Engineer: The target is a polyhydroxyalkanoic acid system protein from Cellvibrionaceae: MKEVRVRRQHQLGQQACLEIADKITDGLINRIGGSKSVDGNTIHYKHISGSKGELVATDSALEINVKLGLLVRSLGKTIEQEINEACDKHLG

The starting binder is an antibody Fv: VH: EVQLVESGGGLVQPGGSLRLSCAASGYNIRFIIINWVRQAPGKGLEWVGWILQSLGHPTYAADFKRRFTFSLDTSKSTAYLQMNSLRAEDTAVYYCAKLNTEDEDEVSGFDVWGQGTLVTVSS VL: DIQLTQSPSSLSASVGDRVTITCSASQDIGTRLNWYQQKPGKAPKVLIYFASTLESGVPSRFSGSGSGTDFTLTISSLQPEDFATYYCQQLASPIFTFGQGTKVEIK

Predicted starting complex, target first:
Amino acid sequence: MKEVRVRRQHQLGQQACLEIADKITDGLINRIGGSKSVDGNTIHYKHISGSKGELVATDSALEINVKLGLLVRSLGKTIEQEINEACDKHLG
Amino acid sequence: EVQLVESGGGLVQPGGSLRLSCAASGYNIRFIIINWVRQAPGKGLEWVGWILQSLGHPTYAADFKRRFTFSLDTSKSTAYLQMNSLRAEDTAVYYCAKLNTEDEDEVSGFDVWGQGTLVTVSS
Amino acid sequence: DIQLTQSPSSLSASVGDRVTITCSASQDIGTRLNWYQQKPGKAPKVLIYFASTLESGVPSRFSGSGSGTDFTLTISSLQPEDFATYYCQQLASPIFTFGQGTKVEIK
């Protein structure tokens, strides 16, 4: 699995969604490292494993796309499950 | 720059255990990828596995995953290789090596190696 | 796991000779193959990344070629410091493997 895509609907609005996306990304950086940059309603994430993530906050959805690095491609289903669980906790 | 120094090698009886250390300087060992490679006398290089602590999932070559365990102590900037149930064929020089990922998001090769530590498994 | 087979296992050569070492992969690995040099009592040193890219400071007499399953390391004019054992390594999967090595000896 080279890529994980998750889309979650919400009724929180873009700004609240972006704050949630930022919290999810900061938690990830604290746990496993990496860096982020914020560009409007999009958060970009990079990790030393070669993995790259985009979290796009809209008025009605959080869209998460992760391109998996070589060392972690076998973890795709596990990562998808963890992303869905993080979304469950923060978006309800 | 990263420097790696292995230690903890020595003589051990078959069935015994030994823990090797790989001390790193110049980088936070939590965020670099450490590989272990061994070389039996007169033989070739054999990859044992890699660890990146921040991923939480070390990867082992199949022959080693039951007997060998990787860990890190970030406060000491040291990676460990715990070897259990040692056999004569485990006699080798053990190296730790850093995987090079600095230039891009790609895995390129082992750019920094320690000098190795000798493990001898003998009665 | 991806197996790498080097050929020959050893060779004898004289200073100034052209030396060719091959590495064959059990499956397509693109260009994700490195070459290492190891001298007795020393740790290996990377020579070539990605089949053909020389590491900084490696003499231009070393070159690598190939893609897919068949790869070659060439030393165009062997020097006294090149007598060593050479290993290929694949990094096309999270399970890395080395070839068995090729020893280059003085004739």

How does it sit?

Analyst: Every structure and binding effect here is a computed prediction, not a measurement. Numbering is sequential along each chain, not by an antibody scheme.

Heavy-chain I33, W50 and V107 and light-chain F96 gather around target L71, while light-chain P94 meets target L70. Heavy-chain L52 lies against target I48, and heavy-chain L55 and H57 cover target H47, V72 and L75. Heavy-chain R30, F31 and S54 engage the target from N30 to G33, and heavy-chain D105 forms a salt bridge with target K52.

Engineer: Heavy-chain L55 touches target H47 and V72. Can L to M at position 55 be regarded as beneficial?

Analyst: No, it is predicted to be inconsequential. Methionine touches the same residues, though heavy-chain R30 loses its hydrogen bond to the target N30 backbone. One medium-sized hydrophobic side chain apparently substitutes for another. The start remains the working design.

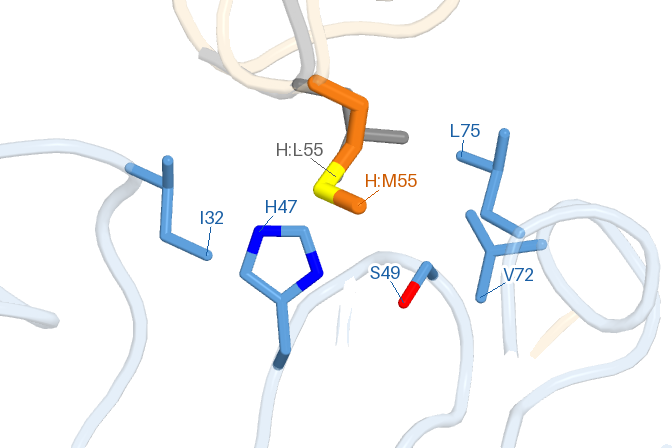
Heavy-chain L to M at position 55, with the old side chain gray, the new one orange, and target residues, including H47 and V72, blue. These views use one predicted model apiece and draw its polar contacts as dashes; the description keeps to bonds found in a majority of the models.

Engineer: Next come heavy-chain R to Y at position 30, I to V at 33 and S to G at 54. The arginine hydrogen-bonds to the target backbone at N30 and R31, the serine does so at I32, and the isoleucine touches target L71. Does binding get worse or better?

Analyst: Most likely neither, by the predictions. Tyrosine bonds to the target G33 backbone, valine retains target L71, and glycine only grazes target I32. New contacts from heavy-chain L52 to target S49 and heavy-chain L99 to target L71 may offset the losses. The working design stands.

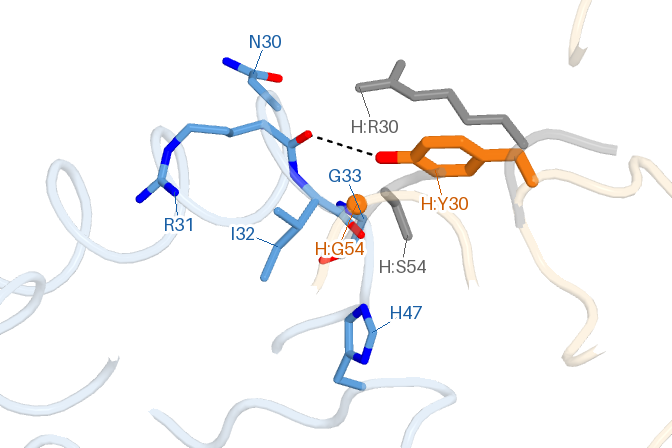
Heavy-chain R to Y at position 30 and S to G at 54, beside target N30 through G33.

Engineer: Take heavy-chain S to T at position 54, L to W at 99 and D to N at 105. The originals respectively bond to target I32, brush L71 and pair with K52. Would you keep this design or drop it?

Analyst: Either way; predicted binding hardly shifts, so it isn't carried forward. Threonine preserves the hydrogen bond, and tryptophan reaches target L71 as heavy-chain V107 leaves it. Neutral asparagine loses the salt bridge, which seems either dispensable or compensated.

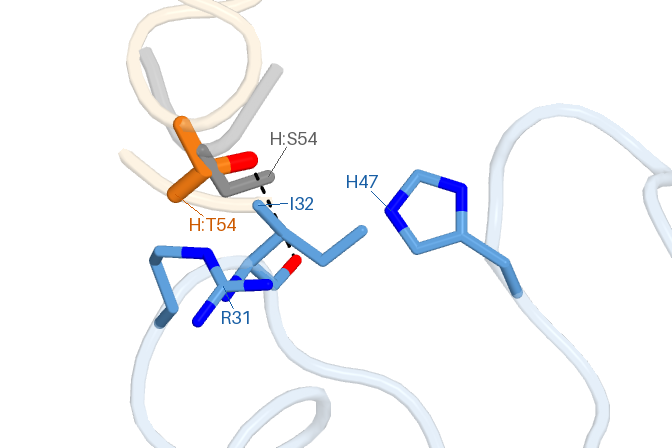
Heavy-chain S to T at position 54, beside target R31, I32 and H47.

Engineer: Heavy-chain R30 bonds to the target backbone, while light-chain A92 skims target L70 and light-chain P94 rests against it. What consequence does heavy-chain R to L at position 30 have, together with light-chain A to L at 92 and P to K at 94?

Analyst: Predicted binding becomes weaker, and the design is dropped. It cannot be placed reliably, so new contacts are unknown. Losing arginine's hydrogen bonds or bringing a charge beside a target leucine could be responsible.

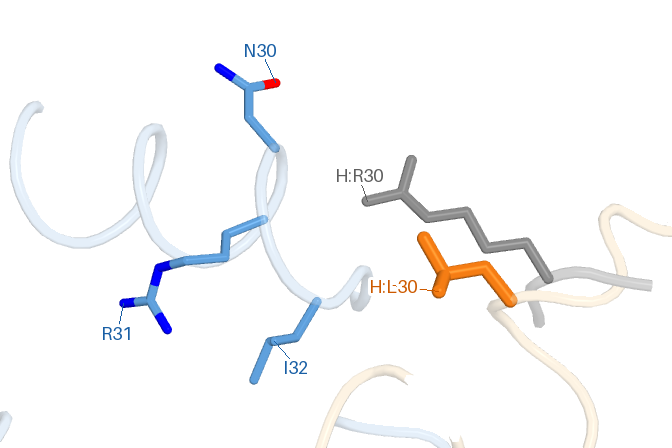
Heavy-chain R to L at position 30, with target N30, R31 and I32.

Engineer: Consider heavy-chain L to Q at position 55 and T to Y at 101, plus light-chain F to V at 96. The leucine meets target H47 and V72, the threonine grazes target I48, and the phenylalanine meets target L71. Is that beneficial?

Analyst: No, it is predicted to be detrimental and is discarded. The pose is uncertain. Glutamine and valine may offer too little hydrophobic surface, or tyrosine may crowd target I48.

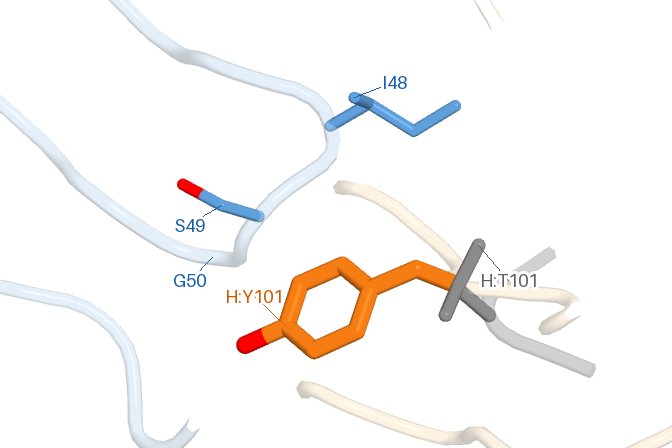
Heavy-chain T to Y at position 101, with target I48, S49 and G50.

Engineer: Heavy-chain T101 grazes target I48, and heavy-chain V107 touches target L71. Is binding worse or better with T to S at position 101 and V to P at 107?

Analyst: Better, most likely; on that prediction, this becomes the working design. Serine settles against target I48 and proline retains target L71, although heavy-chain I33 and L55 lose target L71 and V72 respectively. A smaller residue and a stiffer backbone may seat this loop, CDR-H3, better, but neither mutation is isolated.

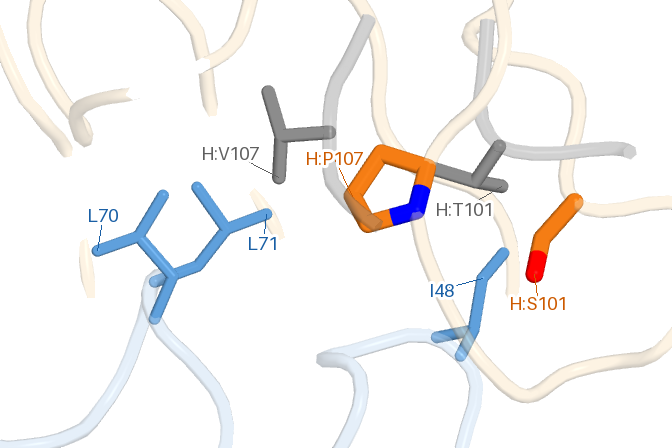
Heavy-chain V to P at position 107 and T to S at 101, beside target I48, L70 and L71.

Engineer: Now heavy-chain S to W at position 101 and light-chain P to W at 94. The serine contacts target I48, and the proline target L70 and L71. Keep or drop?

Analyst: Drop it; predicted binding suffers badly, and no dependable pose emerges. Both small residues already touch the target, so there is probably too little room for tryptophan at one or both sites.

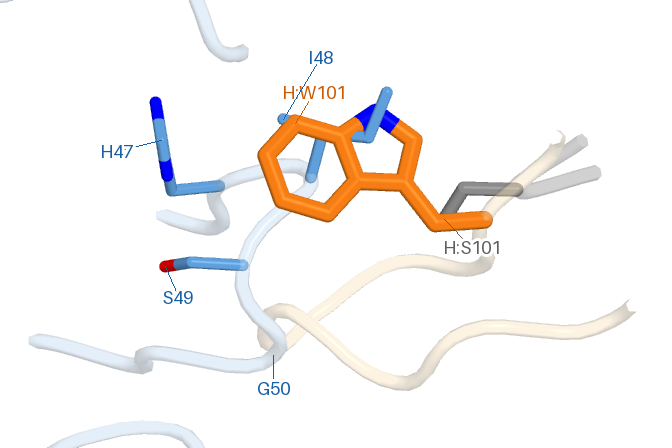
Heavy-chain S to W at position 101, with the variant laid onto the earlier pose near target H47 through G50.

Engineer: Heavy-chain E104 lies against target K46. What consequence does E to G at position 104 have?

Analyst: Modelled binding becomes stronger, and the mutation is kept. Glycine makes a backbone-to-backbone hydrogen bond with target H47. Neighbouring heavy-chain D103 gains a hydrogen bond to target S35 and contacts with target K46 and H47. Glycine's small size and flexibility probably let the loop lie along the target strand. That apparently outweighs losing the target K52 salt bridge and the contacts of heavy-chain S101 and P107 with target I48 and L71.

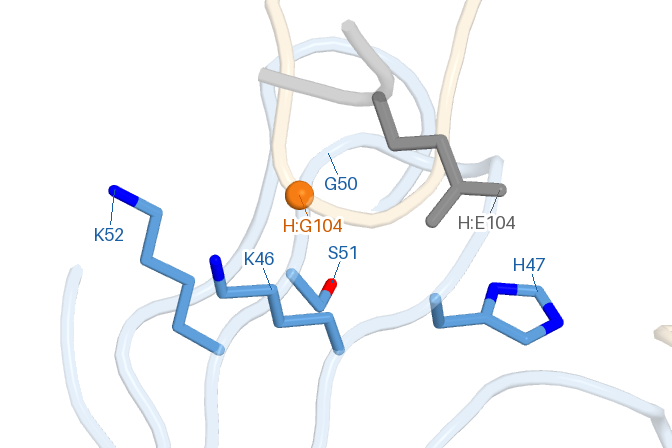
Heavy-chain E to G at position 104, with the old binder laid onto the new pose near target K46, H47 and K52.

Engineer: Next are heavy-chain I to M at position 32, I to V at 34 and D to E at 105. Neither isoleucine consistently reaches the target, and the aspartate just brushes target G50. Can these be regarded as beneficial?

Analyst: Yes, they are predicted to be beneficial, and all enter the working design. Methionine and valine remain off the interface, and glutamate still only brushes target G50. The contacts don't explain the gain.

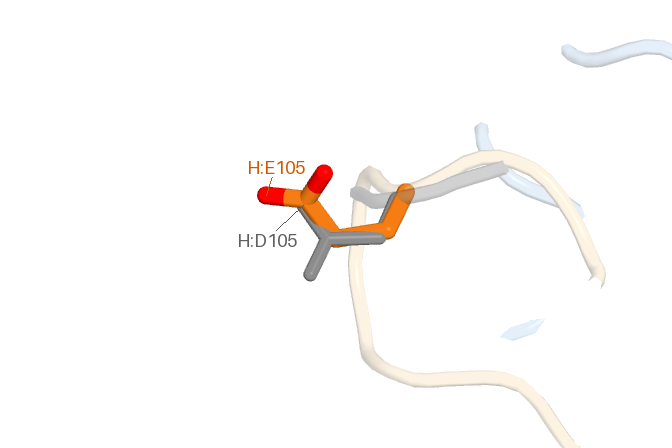
Heavy-chain D to E at position 105, with no target residue close enough to draw.

Engineer: With that glutamate skimming target G50, does heavy-chain E to D at position 105 alone make binding worse or better?

Analyst: Most likely neither, as computed, so glutamate stays. Aspartate makes the same faint contact. This reversal suggests the preceding gain comes from heavy-chain position 32, 34 or both, perhaps through packing within the antibody.

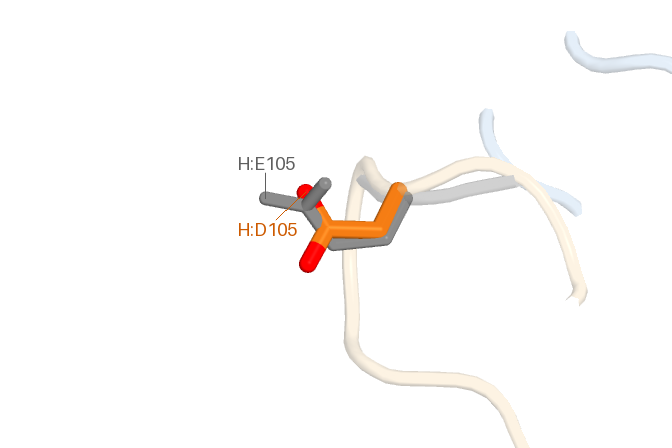
Heavy-chain E to D at position 105, with no target residue within drawing range.

Engineer: Take heavy-chain P to T at position 58, with light-chain R to Y at 32 and L to T at 91. The proline and arginine have no consistent target partner, and the leucine grazes target L70. Would you keep it?

Analyst: Keep it; predicted binding improves, making it the working design. Tyrosine lies against target L70, while neither threonine engages. Heavy-chain L55 trades target V72 for I32 and H47, heavy-chain S101 regains target I48, and heavy-chain I33 loosens from target I48 and L71. An aromatic ring plausibly suits that leucine better than a charge does, though the threonines may contribute.

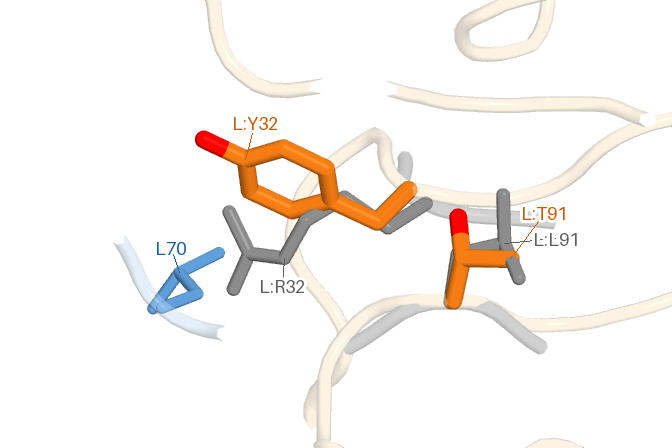
Light-chain R to Y at position 32 and L to T at 91, beside target L70.

Engineer: Heavy-chain D103 touches target G34, K46 and H47 and hydrogen-bonds to target S35 and the I48 backbone. Heavy-chain G104 bonds to target H47, and heavy-chain E106 meets target G69 and L70, bonding to the latter's backbone. What follows from D to G at position 103, G to I at 104 and E to Y at 106?

Analyst: Binding is expected to weaken, so the working design stands. Tyrosine preserves glutamate's contacts and adds target G50, but heavy-chain positions 103 and 104 disengage. Their lost hydrogen bonds are the likeliest cost.

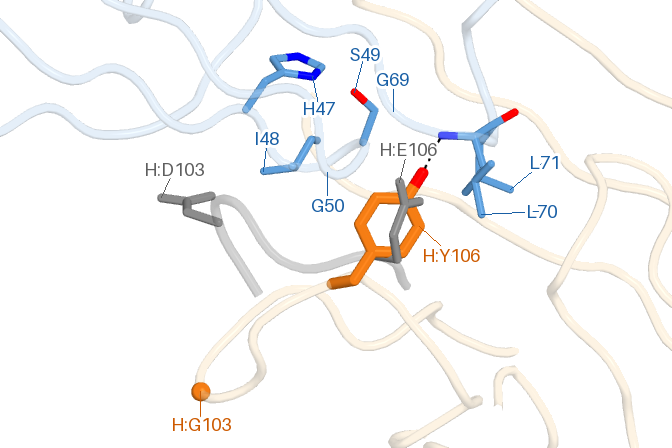
Heavy-chain E to Y at position 106 and D to G at 103, with target H47, I48, G50, G69 and L70.

Engineer: Heavy-chain H57 touches target L75, and heavy-chain N100 has no lasting target contact. Are H to V at position 57 and N to R at 100 beneficial?

Analyst: Yes, the prediction favors them, and both are carried forward. Valine retains target L75, and arginine finds no regular partner. Heavy-chain L52 gains target I48, while heavy-chain D103 loses target H47 and its bond to target I48. Nonpolar valine may suit the leucine better, but an indirect effect of arginine remains possible.

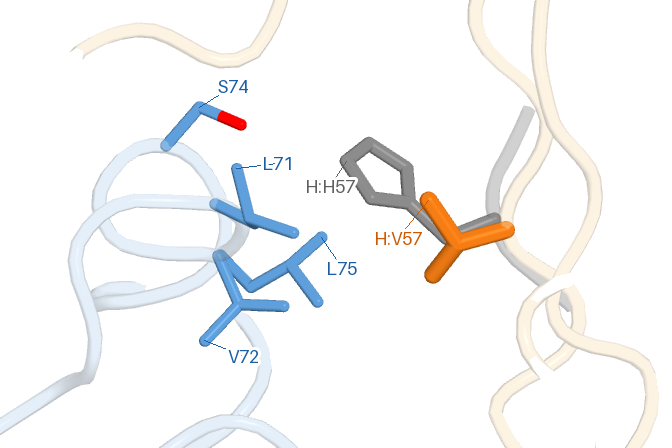
Heavy-chain H to V at position 57, beside target L71, V72, S74 and L75.

Engineer: Now heavy-chain I to M at position 33 and G to H at 104, plus light-chain A to I at 92. The isoleucine skims target I48 and L71, the glycine bonds to target H47, and the alanine brushes target L70. Worse or better?

Analyst: Far worse, by the prediction, so it is dropped. Methionine contacts target L71 and the new isoleucine stays marginal, but histidine loses the backbone bond. Heavy-chain D103 leaves target G34 and S35, and heavy-chain W50 leaves target L71. Gains elsewhere, including a salt bridge from heavy-chain E106 to target K52, don't compensate. Histidine probably displaces the loop.

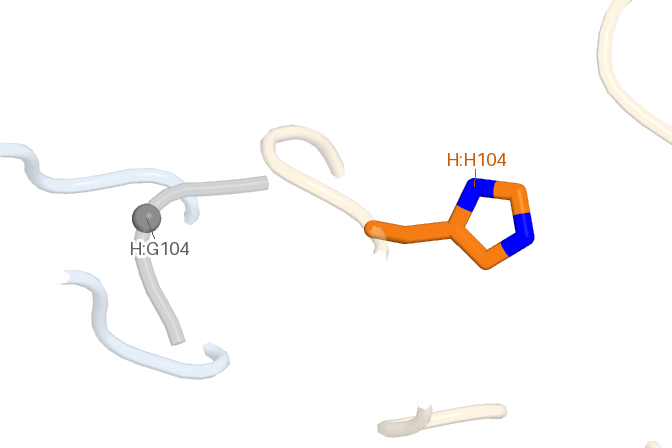
Heavy-chain G to H at position 104, with the old binder laid onto the new pose and no target residue near enough to draw.

Engineer: Consider heavy-chain F to S at position 31, D to F at 103 and E to Y at 105. The phenylalanine covers target I32 and G33, the aspartate engages target G34, S35 and K46, and the glutamate skims target I48 through G50. Keep or drop?

Analyst: Drop it; modelled binding suffers. Serine only grazes target I48, and tyrosine stays peripheral. The new phenylalanine spreads over target G34, S35 and K46 through I48 but cannot replace the hydrogen bond to S35. Broader contact seemingly fails to repay that loss, the uncovering of target I32 and G33, or both.

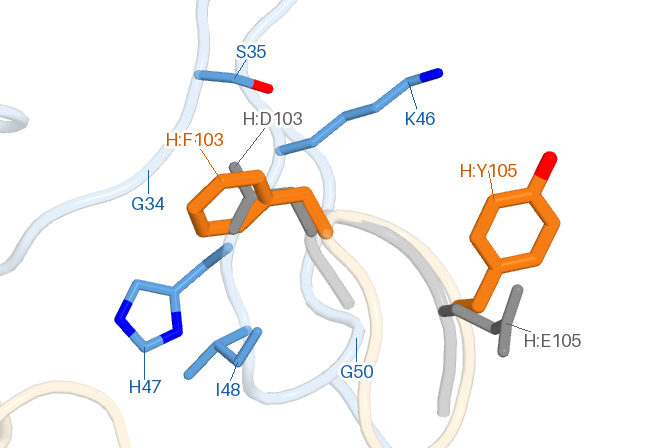
Heavy-chain D to F at position 103 and E to Y at 105, with target G34, S35, K46, I48 and G50.

Engineer: Heavy-chain F31 covers target I32 and G33, while heavy-chain W50 and light-chain F96 meet target L71. What consequence do heavy-chain F to M at position 31 and W to Y at 50 have, with light-chain F to T at 96?

Analyst: Predicted binding becomes much weaker, and none is kept. Methionine retains only target I32. Tyrosine touches target L71 and bonds to its backbone, but threonine disengages, and light-chain Y32 and P94 lose target L70 and L71 respectively. Thinning the aromatic cover around those leucines probably outweighs the gains heavy-chain I33 and D103 make.

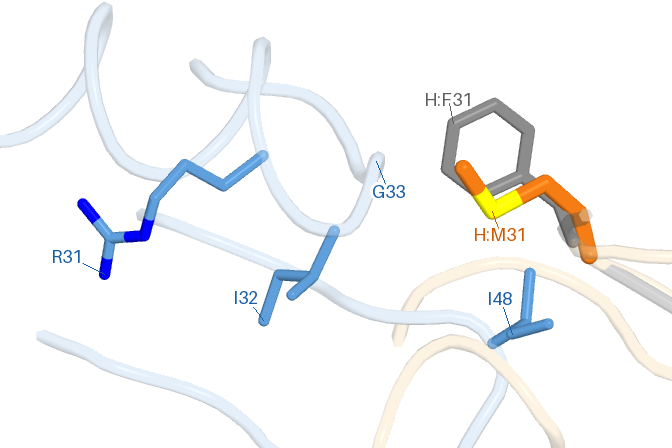
Heavy-chain F to M at position 31, beside target R31, I32, G33 and I48.

Engineer: Heavy-chain G104 bonds to target H47, and light-chain S93 brushes target L71. Is heavy-chain G to P at position 104 with light-chain S to H at 93 beneficial?

Analyst: No, it is predicted to be severely detrimental and is set aside. Histidine still only brushes target L71. Proline loses the bond to target H47, heavy-chain D103 loses target G34 and S35, and heavy-chain L52 loses target I48. Some contacts form elsewhere, but proline, rigid and lacking a backbone NH, probably cannot fit against the strand.

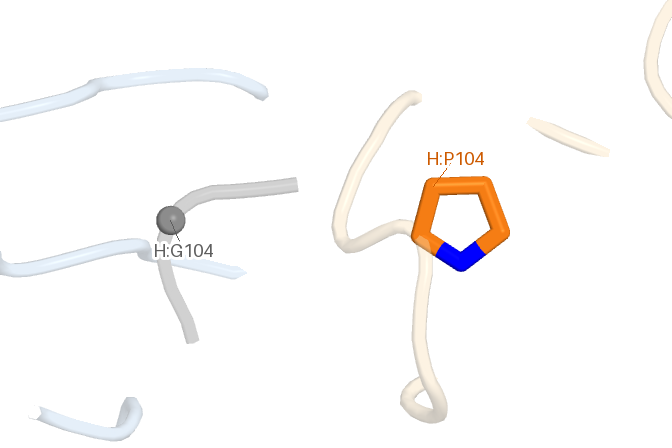
Heavy-chain G to P at position 104, with the old binder laid onto the new pose and no target residue close enough to show.

Engineer: Heavy-chain L52 touches target I48, and light-chain P94 touches target L71. Is binding worse or better with heavy-chain L to D at position 52 and light-chain P to T at 94?

Analyst: Much worse, as modelled, so neither stays. Threonine retains target L71 and heavy-chain R30 gains a bond to the target N30 backbone, but aspartate abandons target I48. Placing a charge against that hydrophobic side chain is the likelier cause, though the mutations aren't separated.

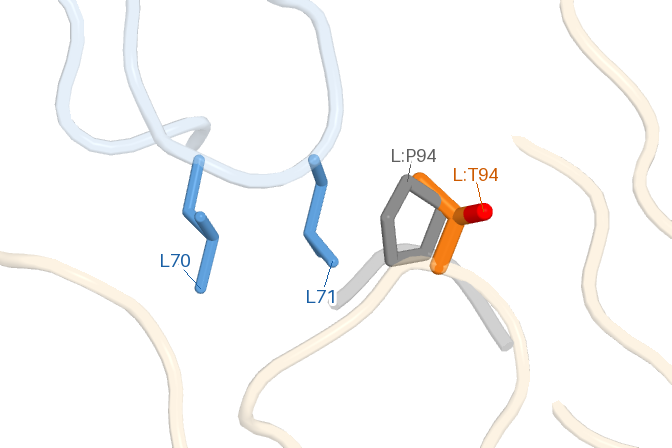
Light-chain P to T at position 94, beside target L70 and L71.

Engineer: Which design is best overall?

Analyst: The current working design, predicted to bind far better than the start, with a confidently modelled interface. It carries heavy-chain M32, V34, V57, T58, R100, S101, G104, E105 and P107, and light-chain Y32 and T91: VH: EVQLVESGGGLVQPGGSLRLSCAASGYNIRFMIVNWVRQAPGKGLEWVGWILQSLGVTTYAADFKRRFTFSLDTSKSTAYLQMNSLRAEDTAVYYCAKLRSEDGEEPSGFDVWGQGTLVTVSS VL: DIQLTQSPSSLSASVGDRVTITCSASQDIGTYLNWYQQKPGKAPKVLIYFASTLESGVPSRFSGSGSGTDFTLTISSLQPEDFATYYCQQTASPIFTFGQGTKVEIK

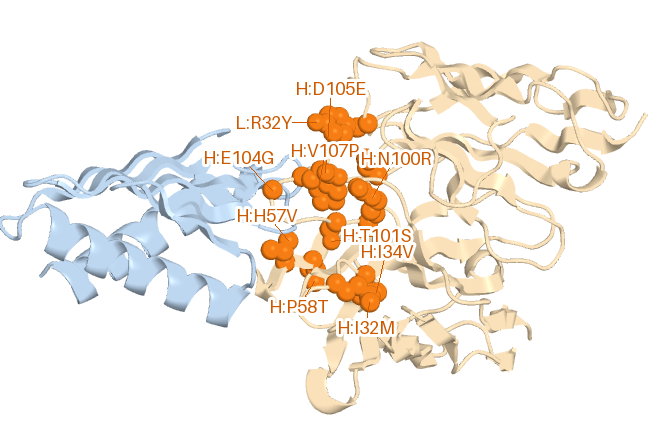
The whole final complex, with the target pale blue, the binder pale orange, and side chains that differ from the start as orange spheres.

Engineer: What does this target want from a binder?

Analyst: The predictions favor aromatic and nonpolar cover for its leucines: heavy-chain W50 and P107 and light-chain P94 and F96 around target L71, light-chain Y32 on target L70, and heavy-chain V57 on target L75. They also favor hydrophobic heavy-chain F31, L52 and L55 over target I32, H47 and I48, with small heavy-chain S101 alongside.

The clearest preference is glycine at heavy-chain 104, pairing backbones with target H47. Nearby, heavy-chain D103 hydrogen-bonds to target S35, while heavy-chain E106 and R30 bond to the target backbone at L70 and R31. A salt bridge to target K52 appears unnecessary.

The predictions discourage replacing that glycine, adding bulk at heavy-chain 101, shrinking the aromatics around target L71, or placing charged side chains at heavy-chain 52 or light-chain 94. Those cautions come from combined mutations, so each remains an inference.